Designing a minibinder against tail tubular protein A

The starting design was a 63-residue minibinder that laid two helices against a helical surface of its target, tail tubular protein A from Elusimicrobiota. The target sequence shown may be only one domain of that protein. Nothing was tested at the bench, so every structure and every change in binding described here is a model's prediction.

Target sequence: MNSKTTICNLALAYLGQAPISSLQQNNEPARWLQLFYEPVRDEVLRTHNWAFATAEKPLVCVQTPVATGGDYLYQYPADALFIRRVYVAGAENLAFTERFDPTLNQRVLCAAQPHAVACYTRRITDETQFDPAFVKCFALALAGDCALALTGDIELAAQLQQKYTLYLEEARRANMSERVTFVPQKDAFSEVR

Starting binder sequence: DAHRARQREELLPEYRRFVREVRAAFASGSARKSPESYRIFTELVGKTLKKFGKLFKKLFFED

Folding the sequences together gives this model.
């Protein structure tokens, strides 16, 4: 069962270091892990469209175009870490930009069409929701960032980066397989649907 | 102390940039082109790590 402590101890194991009892422990490994934990978590969440962190929902329009051909402004979802794509139902992806709007005093997404839907990565902070493949990638990334601070070993830091890259690619392949459901392939000569 | 708070805010991003640069230099092979290049690289990394260690101890790990 995932917790901050269990994930950090997996990272320490990759470093050949003794486990800690908690991140609140007053020792050097716990201090470094505490500093890196949240930045590394969010970074790994951004590297791939993880199924457990994916959300898809209609955007809230906060301003309609002032002039013909102008943009609709949508509220940036509060739980979004990264917007992956925006679309309108029944159509493919819609071009969009992101900005802070000083008049509305909020982040907005700008797109040319009404009724936009966003697919985005949620910031997940509850470790019990983490997919096992994500946990391993996260622990490897955390170990890689902490390796220099805890060991001074450049070779180990580089090896952990290589392992992270390799396992992340393996997790991407596994994730793609898990997302693939049976999708009826149209007959090559059929136009129905 | 506003100066100290600003130092704390800047330190972790600066350290993470350093770590990324070290890993990139090693992965590209540029730091390993010769034994002399590797020696210079590891010596520079070691000195910089010591500097960061002192700053983290002072700003974050101090009792």
């Amino acid at each position: 069962m995932n917790s901050k402590t269990t994930i950090c101890n997996l990272a320490l194991a990759y470093l050949g270091q003794a486990p800690i009892s908690s991140l609140q422990q007053n020792n050097e490994p716990a201090r470094w892990l505490q500093l890196f934990y949240e930045p590394v978590r969010d970074e790994v969440l951004r590297t791939h469209n993880w199924a457990f962190a994916t959300a898809e929902k209609p955007l809230v329009c906060v301003q309609t175009p002032v002039a013909t051909g102008g943009d609709y402004l949508y509220q940036y979802p509060a739980d979004a870490l990264f917007i992956r794509r925006v679309y309108v139902a029944g159509a493919e992806n819609l071009a969009f930009t992101e900005r802070f709007d000083p008049t509305l005093n909020q982040r907005v997404l700008c797109a040319a069409q009404p009724h936009a839907v966003a697919c985005y990565t949620r910031r997940i902070t509850d470790e019990t929701q983490f997919d096992p493949a994500f946990v391993k990638c996260f622990a490897l990334a955390l170990a890689g960032d902490c390796a220099l601070a805890l060991t001074g070993d450049i070779e180990l830091a580089a090896q952990l980066q290589q392992k992270y890259t390799l396992y992340l690619e393996e997790a991407r392949r596994a994730n793609m397989s898990e997302r693939v459901t049976f999708v009826p392939q149209k007959d090559a000569f059929s136009e129905v649907r | 102390d506003a100066h100290r708070a600003r130092q704390r805010e800047e330190l972790l991003p600066e350290y993470r940039r350093f770590v990324r640069e070290v890993r990139a230099a090693f992965a590209s092979g540029s730091a390993r082109k010769s034994p002399e290049s590797y020696r210079i690289f590891t010596e520079l990394v070691g000195k910089t790590l010591k500097k960061f260690g002192k700053l983290f101890k002072k700003l974050f790990f101090e009792d």

On the binder's first helix, Leu12, Tyr15 and Arg16 gathered around the target's Phe36. Tyr15 also touched the target's Trp32 and hydrogen-bonded to the backbone of its Ala149. Binder Arg16 formed salt bridges with the target's Glu43 and Asp145, while binder Arg23 paired with Asp145 and hydrogen-bonded to the target's Gln161. Binder residues Val19, Val22 and Phe26 covered a stretch of the target that included Leu148, Ile154 and Ala158.

On the binder's second helix, Phe41, Thr42 and Val45 met the target's Ile154, and Leu49 met its Leu148. Near the end of the binder, Phe56, Phe60 and Phe61 clustered over the target's Arg31, Trp32 and Leu35.

Every edit below was made to the binder. Each design was compared with the baseline, meaning the best design up to that point, which at first was the starting design.

1. Phe60 was changed to Leu, and computed binding went down. Phe60 had rested against the target's Leu35, but the edited binder could not be placed on the target with confidence, so its contacts are unknown. Leucine is hydrophobic too, yet it is shorter and lacks a broad ring, and it may have covered Leu35 less well. The starting design remained the baseline.

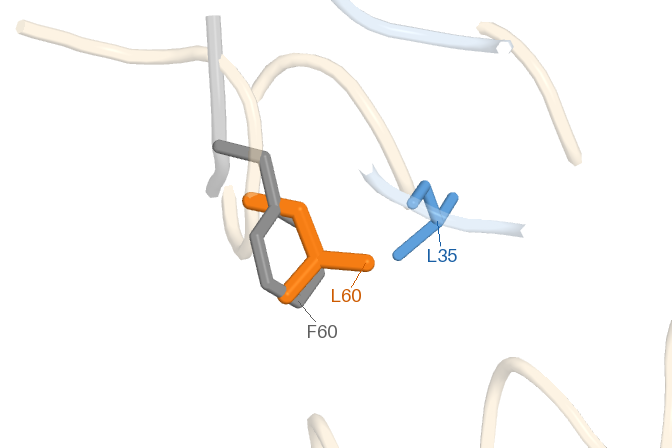
Phe60 to Leu beside the target's Leu35, with the old side chain in gray, the new one in orange and target residues in blue. Only one of the repeated predictions is pictured each time, with dashes for its possible hydrogen bonds; only those that persist from model to model count as bonds in the text.

2. Two edits came together, Leu12 to Asn and Tyr38 to Trp. Computed binding fell. Leu12 had leaned on the target's Phe36, whereas Tyr38 had made no consistent contact with the target, and the new design had no dependable pose. A short polar amide is a plausible misfit beside Phe36, but the bulkier tryptophan could also have disturbed the binder. Neither edit was kept.

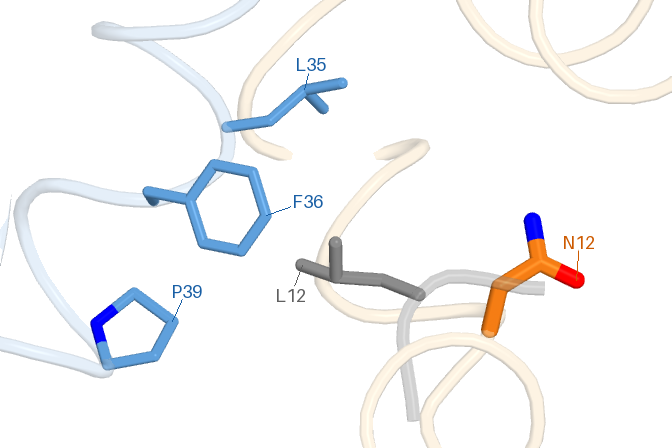
Leu12 to Asn, overlaid on the earlier design's pose, near the target's Leu35, Phe36 and Pro39.

3. Changing Arg16 to Ser along with Phe56 to Tyr lowered computed binding. Arg16 had lain against the target's Phe36 while pairing with its Glu43 and Asp145, and Phe56 had covered its Trp32 and Leu35. The model settled on no reliable arrangement for this design. Serine cannot form salt bridges, and tyrosine brings a hydroxyl to a hydrophobic patch, so either edit could have been responsible. Both were dropped.

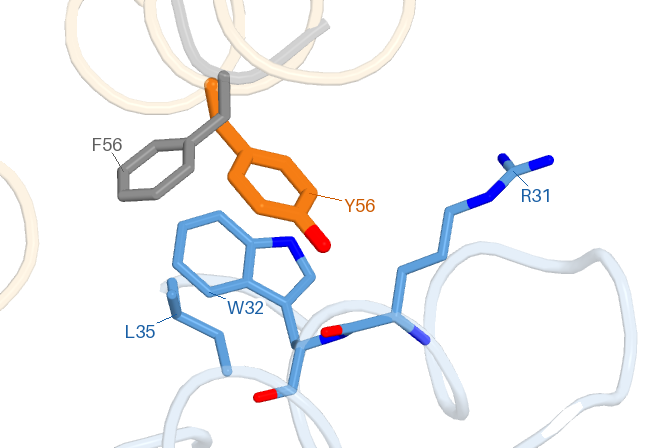
Phe56 to Tyr with the target's Arg31, Trp32 and Leu35.

4. With Leu49 changed to Phe, computed binding went down. The leucine had sat against the target's Leu148, and the position of the edited binder was too uncertain to read contacts from. One possible reason is that a rigid ring needed more room than this site offered. Leu49 stayed.

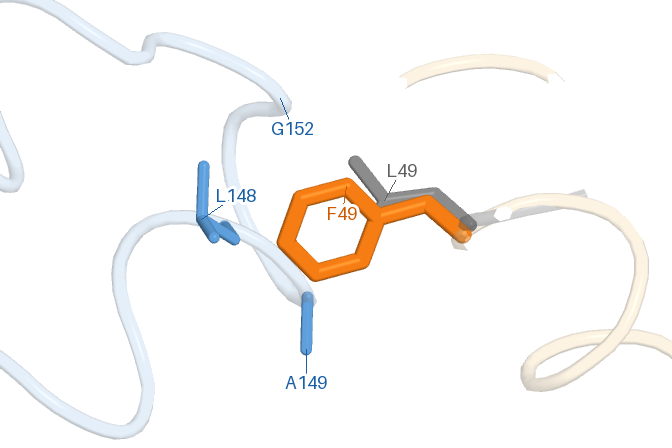
Leu49 to Phe, overlaid on the earlier design's pose, beside the target's Leu148, Ala149 and Gly152.

5. Tyr15 was changed to Phe, and computed binding went up sharply. The ring still lay against the target's Trp32 and Phe36, but the hydrogen bond to the backbone of its Ala149 gave way to a packing contact with that residue. Further along, binder Arg23 gained a hydrogen bond to the backbone of the target's Gly144 and touched its Ala157 and Ala158. The hydroxyl may have cost more to bury than its hydrogen bond repaid, and removing it may have let the helix seat better. This design became the baseline.

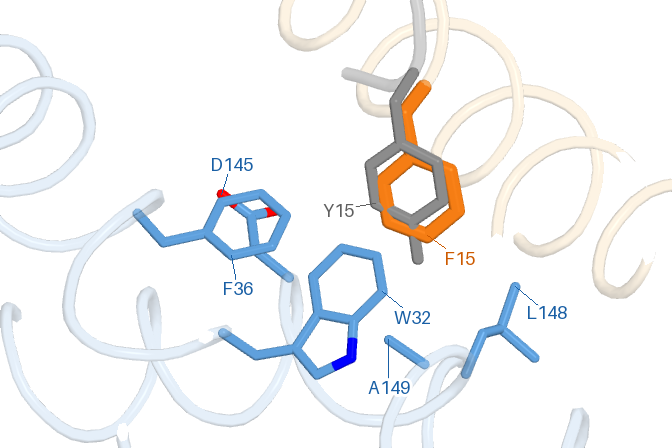
Tyr15 to Phe among the target's Trp32, Phe36, Asp145, Leu148 and Ala149.

6. Leu12 to Lys left computed binding about the same. Like leucine, the lysine touched the target's Phe36, and it also lay against the target's Leu35 and hydrogen-bonded to that residue's backbone. Binder Phe56 now reached Phe36, while binder Phe15 lost touch with the target's Ala149. Lysine's long hydrocarbon stem can probably stand in for leucine here, but the added contacts brought no net gain, and the edit was not adopted.

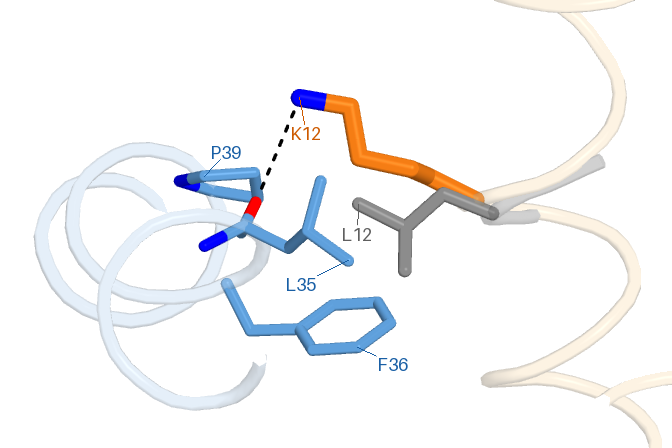
Leu12 to Lys next to the target's Leu35, Phe36 and Pro39.

7. When Gly53 was changed to Lys, computed binding rose. Glycine, which has no side chain, had made no lasting contact with the target. The lysine formed a salt bridge with the target's Glu28, packed against its Ala149 and hydrogen-bonded to the Ala149 backbone. The gain likely came from putting a long, positive side chain within reach of an acidic one, and replacing glycine may also have steadied the helix. The baseline now carried Phe15 and Lys53.

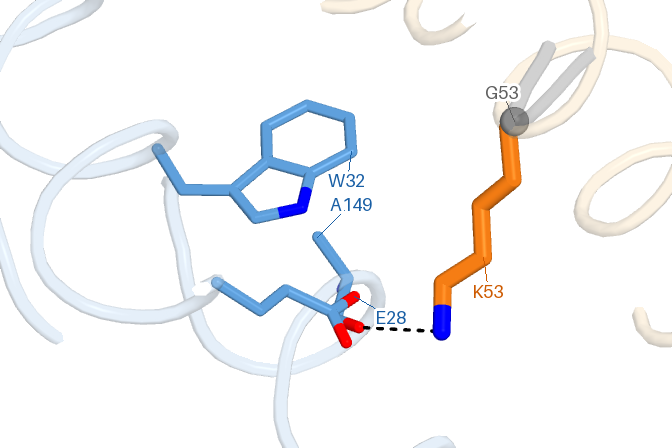
Gly53 to Lys with the target's Glu28, Trp32 and Ala149.

8. The next design combined Phe56 to Met with Phe61 to Tyr, and computed binding went down. Both phenylalanines had covered the target's Trp32 and Leu35, with Phe61 also touching its Arg31. Met56 now met Arg31 and Trp32, and Tyr61 met only Arg31. Binder Phe60 lost Leu35 as well, and binder Val19 lost the target's Leu148, although binder Leu12 picked up the target's Leu35 and Pro39. The aromatic cluster seems to have slipped off Leu35, but the blame cannot be divided between the edits. Neither was carried forward.

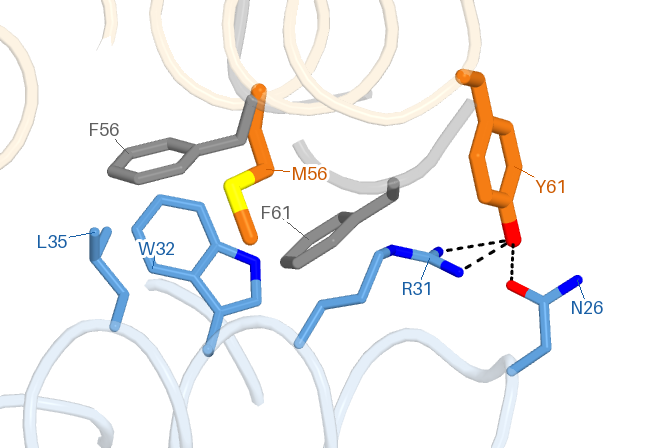
Phe61 to Tyr and Phe56 to Met, with the old binder overlaid on the new pose, near the target's Asn26, Arg31, Trp32 and Leu35.

9. Phe26 to Trp made little difference to computed binding. The tryptophan lay against the target's Ile154, Glu155 and Ala158, just as the phenylalanine had. This site apparently had room for a larger ring but offered it nothing more to grip. The baseline kept Phe26.

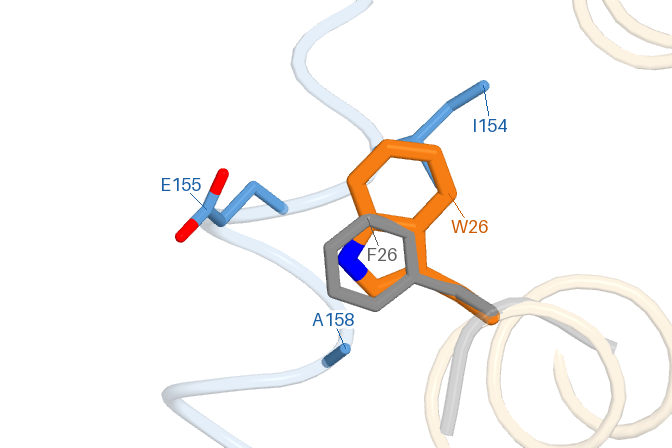
Phe26 to Trp against the target's Ile154, Glu155 and Ala158.

10. After Arg20 was changed to Val, computed binding held about level. In the baseline, Arg20 had formed a salt bridge with the target's Glu43, whereas valine made no regular contact with the target. Salt bridges exposed to water often contribute little, and this one may have been dispensable because binder Arg16 also paired with Glu43. Arg20 was retained.

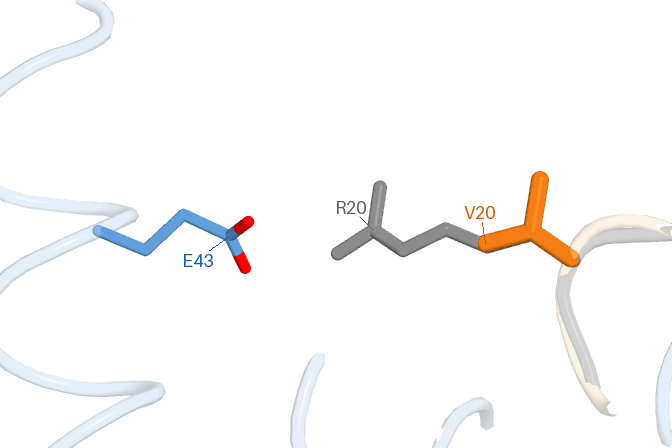
Arg20 to Val near the target's Glu43.

11. Leu12 to Lys was tried again, now on the baseline containing Lys53, and computed binding was essentially unchanged. The lysine once more kept the contact with the target's Phe36 and added packing and a backbone hydrogen bond at its Leu35. Meanwhile, binder Phe15 lost the target's Ala149, and binder Arg23 lost both its hydrogen bond to the target's Gly144 and its salt bridge with Asp145. The gains and losses may have cancelled, and the baseline stood.

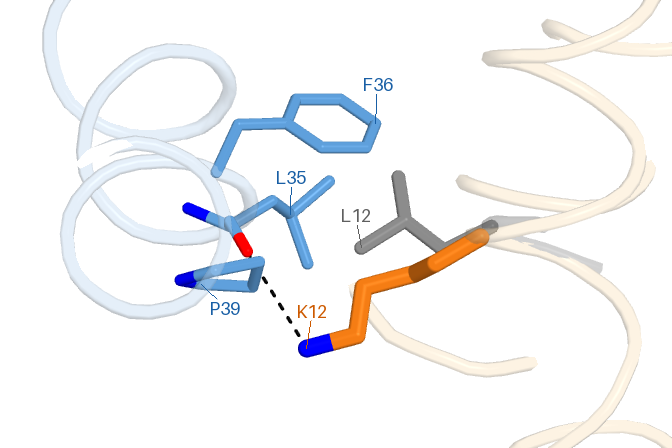
Leu12 to Lys alongside the target's Leu35, Phe36 and Pro39.

12. Changing Val19 to Thr had no clear effect on computed binding. Valine had packed against the target's Leu148, while threonine only grazed its Gly144, Asp145 and Leu148. Binder Arg23 again lost its salt bridge with Asp145. Threonine is close to valine in size and shape, which may explain why it was tolerated despite its hydroxyl. The edit was set aside.

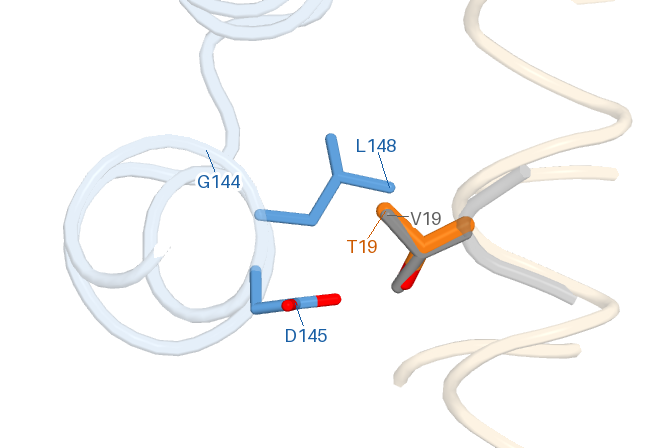
Val19 to Thr near the target's Gly144, Asp145 and Leu148.

13. Phe15 was changed to Leu, and computed binding dropped steeply. Leucine still touched the target's Trp32 and Phe36 but no longer reached its Ala149. Binder Lys53 lost its salt bridge with the target's Glu28 and its packing on Ala149, and binder Phe60 came away from the target's Leu35. New contacts from binder Leu12 to the target's Leu35 and Pro39, and from binder Phe56 to its Arg31, did not compensate. Taken with design 5, this suggests that the site favored a full aromatic ring without a polar tip, and that the ring helped position the second helix. Phe15 stayed.

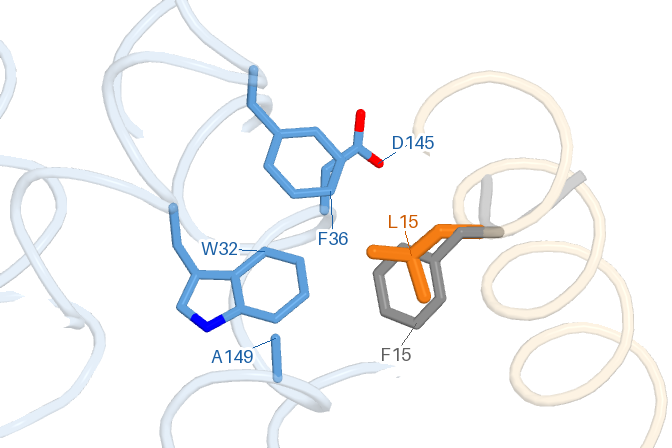
Phe15 to Leu among the target's Trp32, Phe36, Asp145 and Ala149.

14. Leu12 to Lys was combined with Arg23 to Ala, and computed binding went up. Lys12 made its familiar contacts with the target's Leu35 and Phe36. Arg23 had bonded to the target's Gly144, Asp145 and Gln161 and lain against its Ala157 and Ala158, whereas alanine touched only Ala158. Elsewhere, binder Arg16 gained packing against the target's Val40 and Asp145, and binder Phe18 reached its Leu148. Lys12 alone had changed little on this same baseline in design 11, which points to Ala23, either by itself or in concert with Lys12. The smaller side chain may have let the first helix settle closer. Both edits entered the baseline.

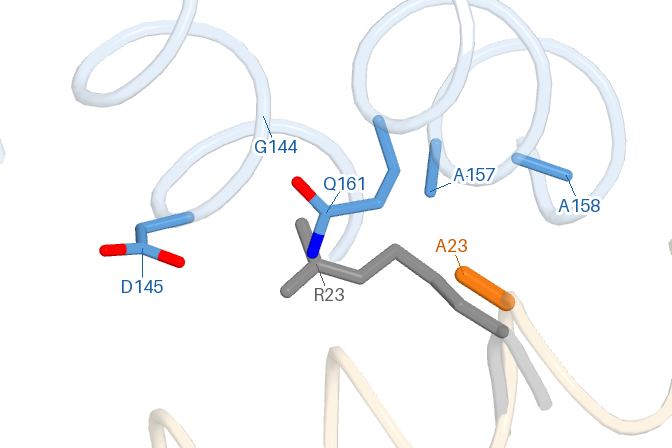
Arg23 to Ala with the target's Gly144, Asp145, Ala157, Ala158 and Gln161.

15. With Pro13 to Glu and Ser37 to Thr made together, computed binding stayed about where it was. Neither position made steady contact with the target before or after, and the only addition was a contact between binder Ala23 and the target's Gln161. Lying outside the interface, these side chains probably had little to act on. The baseline did not change.

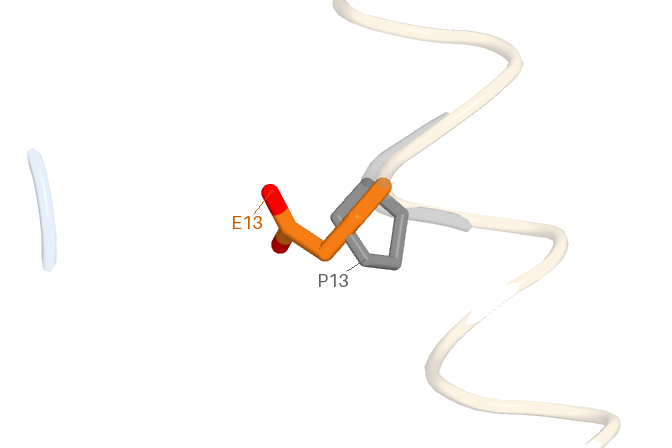
Pro13 to Glu, with no target residue close enough to be drawn.

The best design overall was design 14, which carried Leu12 to Lys, Tyr15 to Phe, Arg23 to Ala and Gly53 to Lys. Its computed binding was far above that of the starting design, and its interface was predicted with confidence.

Final binder sequence: DAHRARQREELKPEFRRFVREVAAAFASGSARKSPESYRIFTELVGKTLKKFKKLFKKLFFED

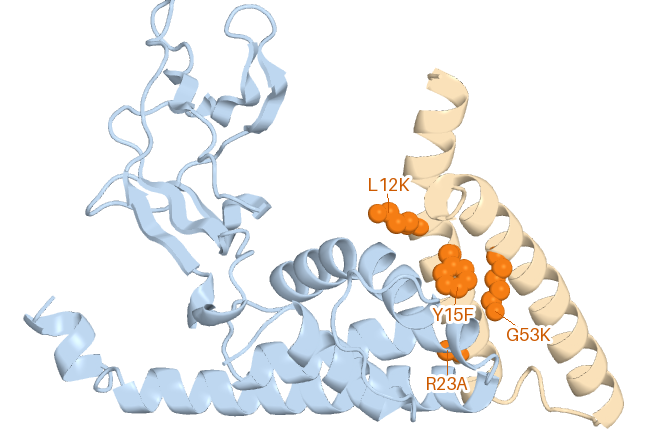
The whole final complex, with the target in pale blue, the binder in pale orange and the side chains that differ from the start as orange spheres.

For this target, the predictions favored a largely hydrophobic interface supported by well-placed positive charges. The clearest preference was at binder position 15, where phenylalanine against the target's Trp32, Phe36 and Ala149 did far better than tyrosine or leucine. The predictions also favored keeping the binder's Phe56, Phe60 and Phe61 around the target's Leu35, and its Leu49 against the target's Leu148. Binder Phe26 and its neighbors covered the target's Ile154, and position 26 accepted either phenylalanine or tryptophan.

Among the charges, lysine at binder position 53, reaching the target's Glu28, was favored over glycine. Binder Arg16 kept its salt bridges with the target's Glu43 and Asp145, although it was never edited alone. Position 23 did better with a small alanine, at least alongside Lys12, while positions 12, 19 and 20 tolerated some change. The predictions argued against shrinking the ring at 15 or 60, adding a hydroxyl at 15, and putting a ring at 49. They also warned against protecting every polar contact, since two of the improvements in computed binding came with hydrogen bonds or a salt bridge given up.